The target is a bacterial LLM class flavin-dependent oxidoreductase: MARSIFVADDERTANAYARDPRGPYGHYYASLMRKLIGNGRADLFKTGSDMRDGDVTHPFVMDSLVLSGTPPRVAEQILELRERVGPFGTLVYAGHDWADIALSRRSMELMAREVLPAVNEAIGE

The starting antibody Fv, numbered sequentially along each chain: VH: QVQLVQSGAEVKKPGASVKVSCKAFGYDEDYDIIHWVRQAPGQGLEWVGWIDLFFGLTNYAQKFQGRVTMTRDTSISTAYMELSRLRSDDTAVYYCAREYTPPRYLDIWGQGTMVTVSS VL: DIQMTQSPSSVSASVGDRVTIACRASESVGSFVNWYQQRPGKAPQLLIYAANKLASGVPSRFSGSGSGTDFTLTINSLQPEDFATYYCQQSFGFFVTFGGGTKLEIK

Predicted starting complex, target first:
Amino acid sequence: MARSIFVADDERTANAYARDPRGPYGHYYASLMRKLIGNGRADLFKTGSDMRDGDVTHPFVMDSLVLSGTPPRVAEQILELRERVGPFGTLVYAGHDWADIALSRRSMELMAREVLPAVNEAIGE
Amino acid sequence: QVQLVQSGAEVKKPGASVKVSCKAFGYDEDYDIIHWVRQAPGQGLEWVGWIDLFFGLTNYAQKFQGRVTMTRDTSISTAYMELSRLRSDDTAVYYCAREYTPPRYLDIWGQGTMVTVSS
Amino acid sequence: DIQMTQSPSSVSASVGDRVTIACRASESVGSFVNWYQQRPGKAPQLLIYAANKLASGVPSRFSGSGSGTDFTLTINSLQPEDFATYYCQQSFGFFVTFGGGTKLEIK
């Protein structure tokens, strides 16, 4: 299972980096959506068989595929995902980097040191 | 080569609306967001908002919420900015600029559109 | 909104001088700061992006530095074409903001 993940020390940083349509994550999905929708593949972003192509919006795709926030918020999002889709053995961290390697490095540190331990404790691992 | 060409100068009375156009030539996949930035005579640059040409997503500076509407026509690669309930302090040159992303910066600017609001 | 405070508002200098212009963000913006040059009657032109990277075609006498909240633009050995107004701009936040500008005039 793969998700785009960004962990920050505060929610404002997380939102600016991972939720802003002009941020690295917003830009990544905008580019991917333009390519796939332009080739008639809006279906690849749908979460239900009754969705129309017009329901596949940029905010919808971001909400579906991006986990972001402080460590407690991201841990909560991972647990909510596990409840919805069932246990998974591997969660692939997909990150996007611009000219600010420090934020990307900090996100990986917080993921390893705070998020994953909290998730594993919650599920008994 | 990407270029931005704006509509001509406008003179308006207080309370009216103005709609400025910004046509993109030589569209590039990396230049899909158009910003609007204004500059009152003798003053600094003030960000108004941006529009994504493909999705039509917008984001407006809080000062302009409720008075600005940004739209686009993808068939002619043109962005529009409409400012309503004009006041004399809306007198400014209005620039459009394309964002290069990543990293985010504005390196292609239109020539500017003078909007004058006077009684 | 992230406020960008630019200083000084104006500076007089001679050809050959070194000038430093400061920009302070009200909150951390990482390295997401750009600098623009605007000549009278012209649209702004990009000089520096990502705090310290020169835009294409920009002379090496221009440099940028800083991260977090404090940023500087430095012009070494001023040339006649450098007399213009300079703006910093943060591109980190949800809303874009510009500094108030610095007018560089011939002494």

Nothing here has been measured at the bench; the structures and all effects on binding are computed predictions.

The first mutant is VH T101F, and predicted binding improves. In CDR-H3, Thr101 lies against the target's His27 and Trp98 and makes a backbone hydrogen bond to His27. Phe101 gives up that bond but keeps both neighbours and reaches target Gly23 and Pro24, while VH Pro103 picks up target Ala99. The ring probably covers this patch more fully than a short threonine can. This mutant becomes the parent.

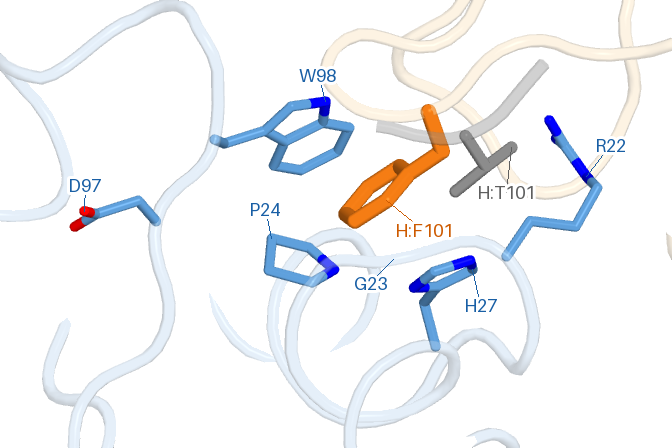
VH T101F near target Gly23, Pro24, His27 and Trp98, with the old side chain in gray, the new one in orange and target residues in blue. In every panel, a dashed line is a polar contact in that particular model; the discussion ignores those that don't recur across predictions.

The VL G93F mutant's modelled grip on the target is far looser than the parent's. Gly93, in CDR-L3, makes a backbone hydrogen bond to target Arg22. With phenylalanine there, no reliable bound structure emerges, so there are no new contacts to inspect. The loop may struggle to accommodate a ring in this particular parent, but that is a guess. Glycine stays.

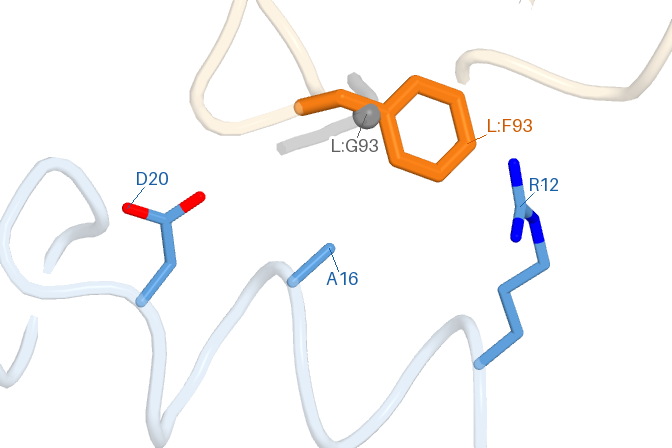
VL G93F with target Arg12, Ala16 and Asp20.

After VL F94Q, predicted binding deteriorates sharply. Phe94, also in CDR-L3, rests against target Asp20, and the glutamine mutant cannot be placed on the target with confidence. A polar amide might seem a reasonable neighbour for aspartate, but it presumably cannot replace the broad, rigid surface of the ring. The substitution is dropped.

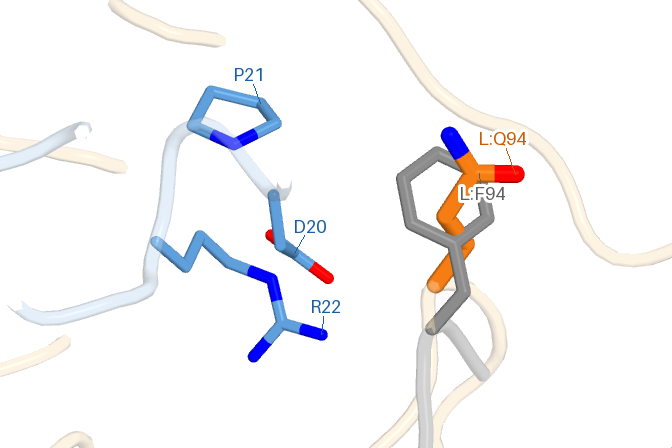
VL F94Q beside target Asp20, Pro21 and Arg22.

Next is VL F94W, and computed binding worsens. Tryptophan keeps the contact that phenylalanine has with target Asp20 and spreads onto Arg19 and Pro21, so the contacts alone don't explain the loss. Taken with the glutamine result, it suggests a site that suits the size and shape of phenylalanine, which is retained. Touching more of the target need not mean fitting it better.

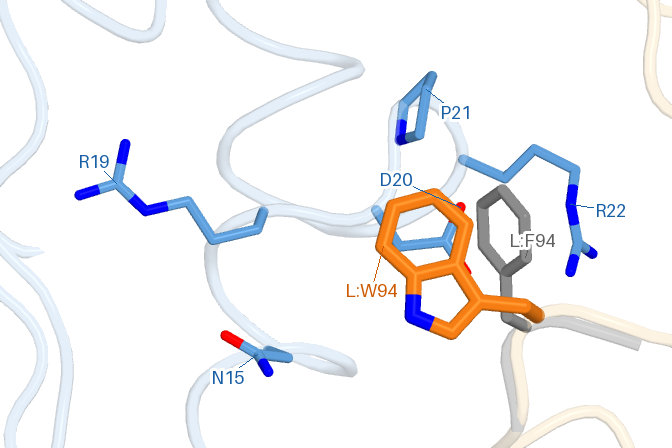
VL F94W with target Asn15, Arg19, Asp20, Pro21 and Arg22.

The VH E99L mutant is expected to hold the target far more loosely. Glu99 in CDR-H3 lies against target Arg22 and forms a salt bridge with it. The leucine mutant gives no trustworthy complex. The likely problem is that a hydrocarbon side chain leaves the arginine's positive charge without its partner, so the parent keeps glutamate.

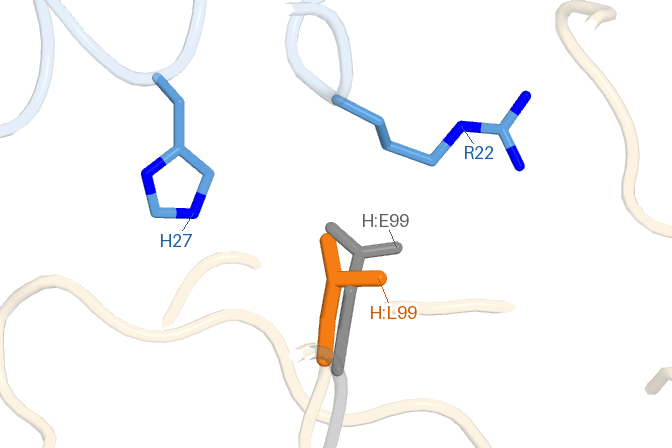
VH E99L near target Arg22 and His27.

Predicted binding after VL F32N remains comparable. Phe32 in CDR-L1 contacts target Trp98 and Leu103, whereas asparagine finds no lasting partner. VH Pro103 also loses target Ala99, VH Arg104 loses target Trp98, and the hydrogen bond from VL Ser31 to target Asp100 disappears. The contacts don't reveal why these losses cost so little. With no gain, the parent is unchanged.

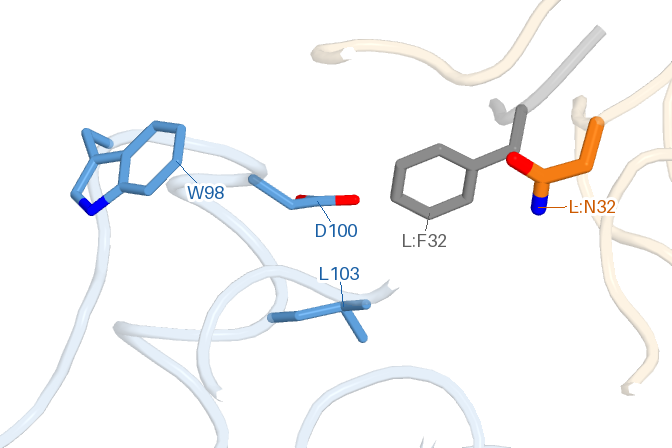
VL F32N with target Trp98, Asp100 and Leu103.

With VH I33F, modelled binding improves greatly. Ile33 in CDR-H1 touches target Arg22, and phenylalanine extends that contact to Pro21. Aromatic faces sit well against both proline rings and the flat end of arginine, which may explain the gain. It comes despite the loss of the hydrogen bond between VL Ser31 and target Asp100. The parent now carries VH I33F/T101F.

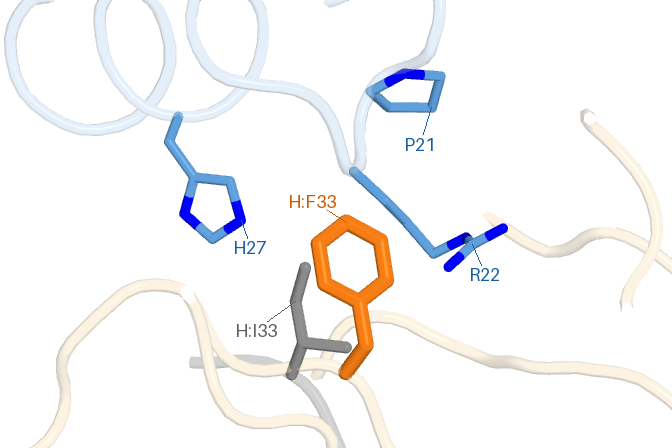
VH I33F beside target Pro21, Arg22 and His27.

The double mutant VH E99D/VL F92R has a much looser predicted grip. VH Asp99 still forms the salt bridge to target Arg22, but the shorter side chain no longer packs against it. In CDR-L3, Phe92 had rested on Thr13 and Ala16 of a target helix, and arginine instead puts a positive charge close to target Arg12. VH Leu57 also trades target Pro59 for Pro21. Lost packing and charge repulsion are both plausible causes, and the two substitutions cannot be judged separately. Neither is kept.

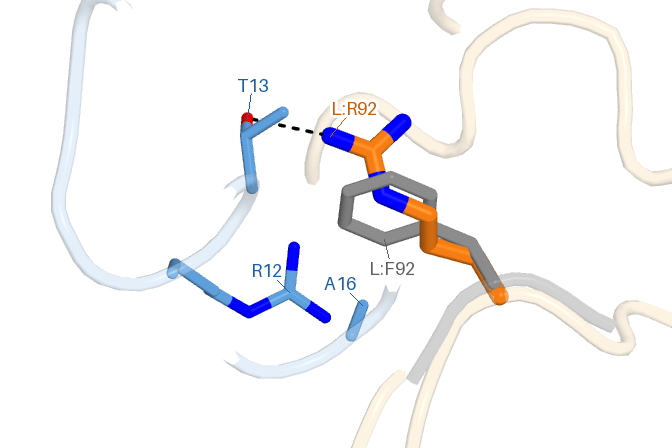
VL F92R with target Arg12, Thr13 and Ala16.

After VH P103W, computed binding stays about the same. This CDR-H3 proline only grazes target Trp98 and Ala99, while tryptophan settles against Ala99 and Asp100. A small alanine and a charged aspartate may offer a large ring little useful hydrophobic surface. Proline stays in the parent.

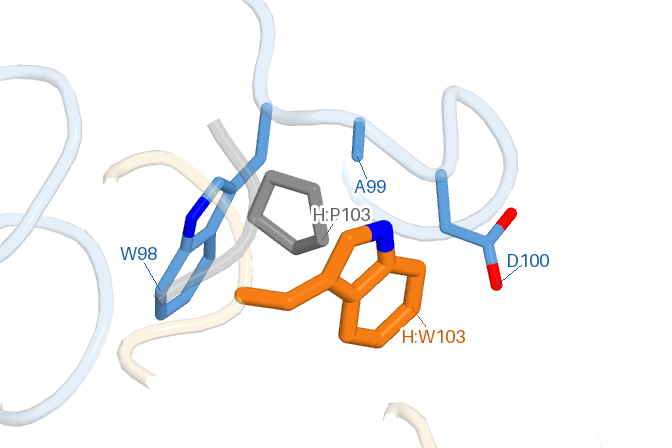
VH P103W near target Trp98, Ala99 and Asp100.

For VL F32Y, the prediction is that binding worsens. Phenylalanine here lies against target Trp98. Tyrosine exchanges that contact for a hydrogen bond to target Asp100, and VH His35 loses its contact with target Arg22. Since asparagine also gave up Trp98 without a clear penalty, in an earlier parent, that loss alone is an unconvincing explanation. Accommodating the extra hydroxyl may disturb the surrounding fit. The substitution is not carried forward.

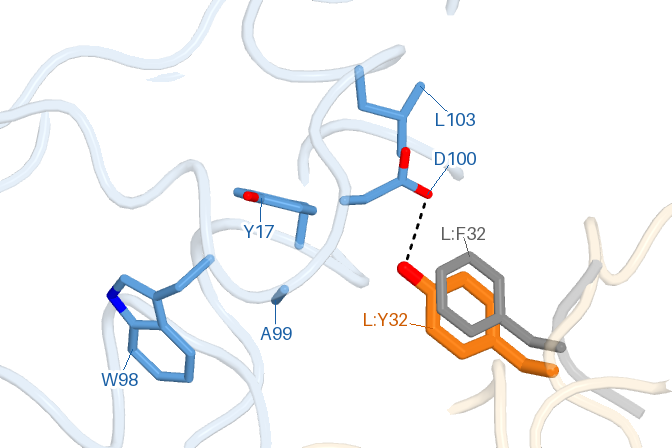
VL F32Y with target Tyr17, Trp98, Asp100 and Leu103.

The VH F101M mutant's computed hold is far weaker than the parent's. Methionine keeps target His27 and Trp98 but loses Gly23 and Pro24, the same residues that threonine failed to reach. VH Arg104 gains a hydrogen bond to the backbone of target Ala16, but both it and VL Phe32 come away from Trp98, and VH His35 comes away from target Arg22. Hydrophobicity alone seems insufficient at this position, where the flat ring may also help organise its neighbours. VH Phe101 stays.

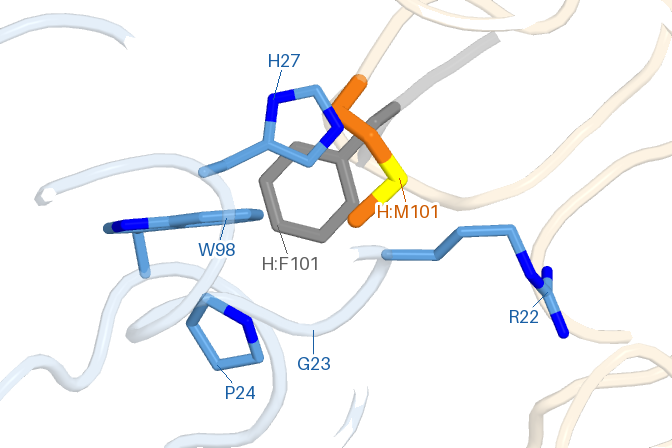
VH F101M among target Gly23, Pro24, His27 and Trp98.

Predicted binding after VH Y31F/VL F95R improves. In CDR-H1, removing the hydroxyl of Tyr31 costs a hydrogen bond to the backbone of target Pro21, while the ring stays against His27 and Ala30. At VL position 95 in CDR-L3, neither side chain makes a persistent target contact. Elsewhere, VH Asp30 gains a backbone hydrogen bond to target Arg34, VH Leu57 reaches target Pro21, and VL Phe94 reaches target Arg19. The loops may be settling into a better fit, though neither substitution can be credited alone. Both go into the parent.

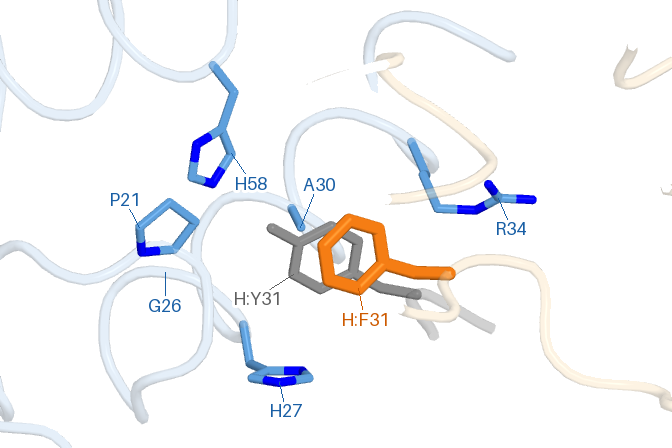
VH Y31F with target Pro21, His27, Ala30 and Arg34.

Then comes VH H35E/VL G93Q, and modelled binding worsens greatly. Both original residues meet target Arg22: VH His35 in CDR-H1 brushes it, and VL Gly93 makes a backbone hydrogen bond to it. Another acid near an arginine looks attractive on paper, but the mutant yields no dependable bound arrangement. There are therefore no contacts to show which substitution does the damage, and both are discarded.

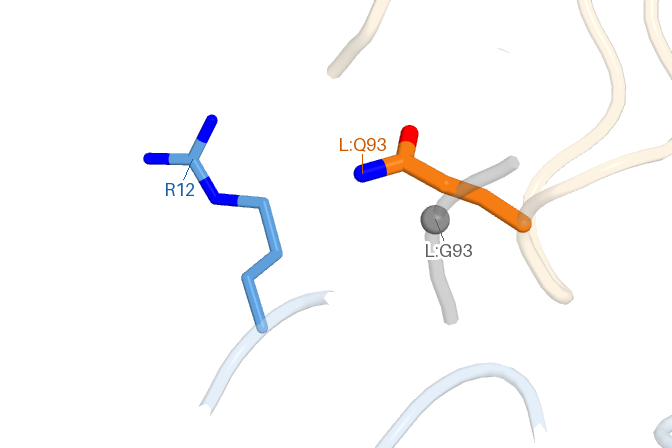
VL G93Q near target Arg12.

The VH L57S/VL F92Y mutant is predicted to grip more loosely. Leu57 in CDR-H2 lies across target Pro21, His58 and Pro59, and the small, polar serine keeps none of those contacts. VL Tyr92 sits against target Arg12 and Ala16 just as phenylalanine does. That makes the lost leucine packing the likelier cause, although the pair does not isolate it. The parent stays as it is.

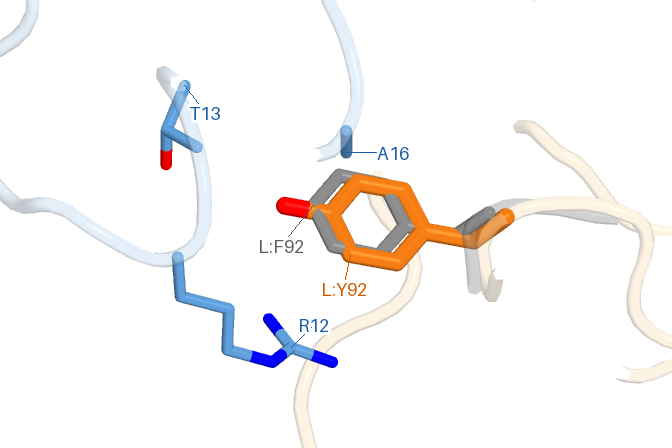
VL F92Y beside target Arg12, Thr13 and Ala16.

After VL F92N, expected binding deteriorates severely. The phenylalanine ring covers target Arg12 and Ala16, whereas asparagine makes only glancing contact with Ala16 and Asp20. The backbone hydrogen bond between VL Ser28 and target Arg12 goes too. This single substitution suggests that the face of this target helix needs a sizeable nonpolar partner, so phenylalanine is kept.

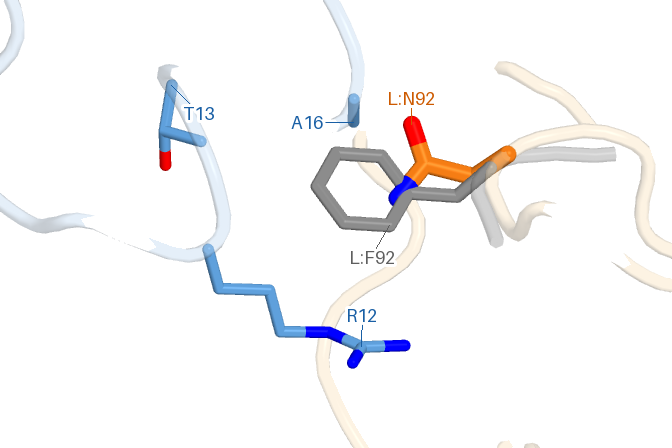
VL F92N with target Arg12, Thr13 and Ala16.

VL G93F comes up again, now on the current parent, and predicted binding holds. Phe93 preserves glycine's backbone hydrogen bond to target Arg22 and adds contact with Arg12 and Ala16. VL Phe92 leaves target Arg12 and picks up Trp98 and Leu103, VL Phe94 gains target Ala16, and VL Ser28 loses its bond to target Arg12. These gains and losses appear to cancel, and glycine is retained. The same substitution was heavily penalised earlier, so its effect seems to depend on the rest of the binder.

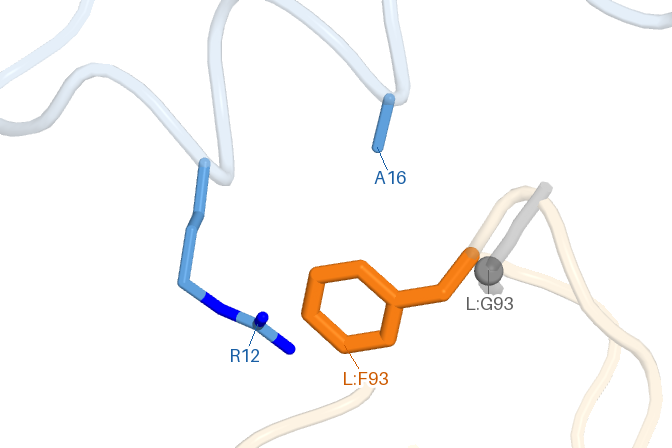
VL G93F beside target Arg12 and Ala16.

The best design overall carries VH Y31F/I33F/T101F and VL F95R. It is predicted to bind far better than the starting Fv, with a confidently modelled interface.

Its sequence: VH: QVQLVQSGAEVKKPGASVKVSCKAFGYDEDFDFIHWVRQAPGQGLEWVGWIDLFFGLTNYAQKFQGRVTMTRDTSISTAYMELSRLRSDDTAVYYCAREYFPPRYLDIWGQGTMVTVSS VL: DIQMTQSPSSVSASVGDRVTIACRASESVGSFVNWYQQRPGKAPQLLIYAANKLASGVPSRFSGSGSGTDFTLTINSLQPEDFATYYCQQSFGFRVTFGGGTKLEIK

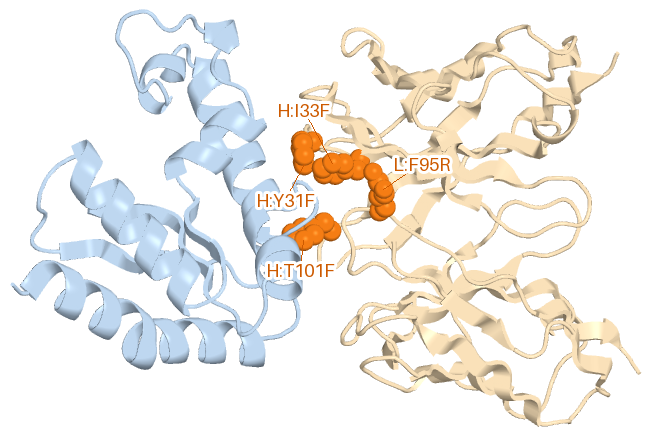
The whole final complex, with the target in pale blue, the binder in pale orange and the side chains that differ from the start as orange spheres.

What the predictions favor for this target is a close, largely aromatic fit around its loop from Asp20 to Gly23, with an acid to meet Arg22. VH Phe33 and Trp50 lie against target Pro21 and Arg22, while VH Glu99 supplies both packing and a salt bridge. Next to them, VH position 101 does best with phenylalanine, which spans target Gly23, Pro24, His27 and Trp98 where threonine and methionine fall short.

Around that centre, the predictions favor phenylalanine at VL 92 against target Arg12 and Ala16, phenylalanine at VL 94 against target Arg19 and Asp20, and probably a hydrophobic residue such as leucine at VH 57. VH Phe31 and Phe55 cover the target helix around Ala30, with the support for VH Phe31 coming only in combination with VL Arg95. Acids meet the outlying arginines, VH Asp30 pairing with target Arg34 and VL Glu27 with target Arg12, although neither was varied.

The things to avoid, by the same predictions, are removing the acid at VH 99, replacing the rings at VL 92 or 94 with polar amides, and probably placing a positive charge beside target Arg12. VL 93 is safest as glycine, since tolerance for bulk there depends on the parent. Enlarging a side chain simply to add contacts is also a poor bet: tryptophan at VH 103 brings no predicted gain, and tryptophan at VL 94 and tyrosine at VL 32 both do worse than phenylalanine.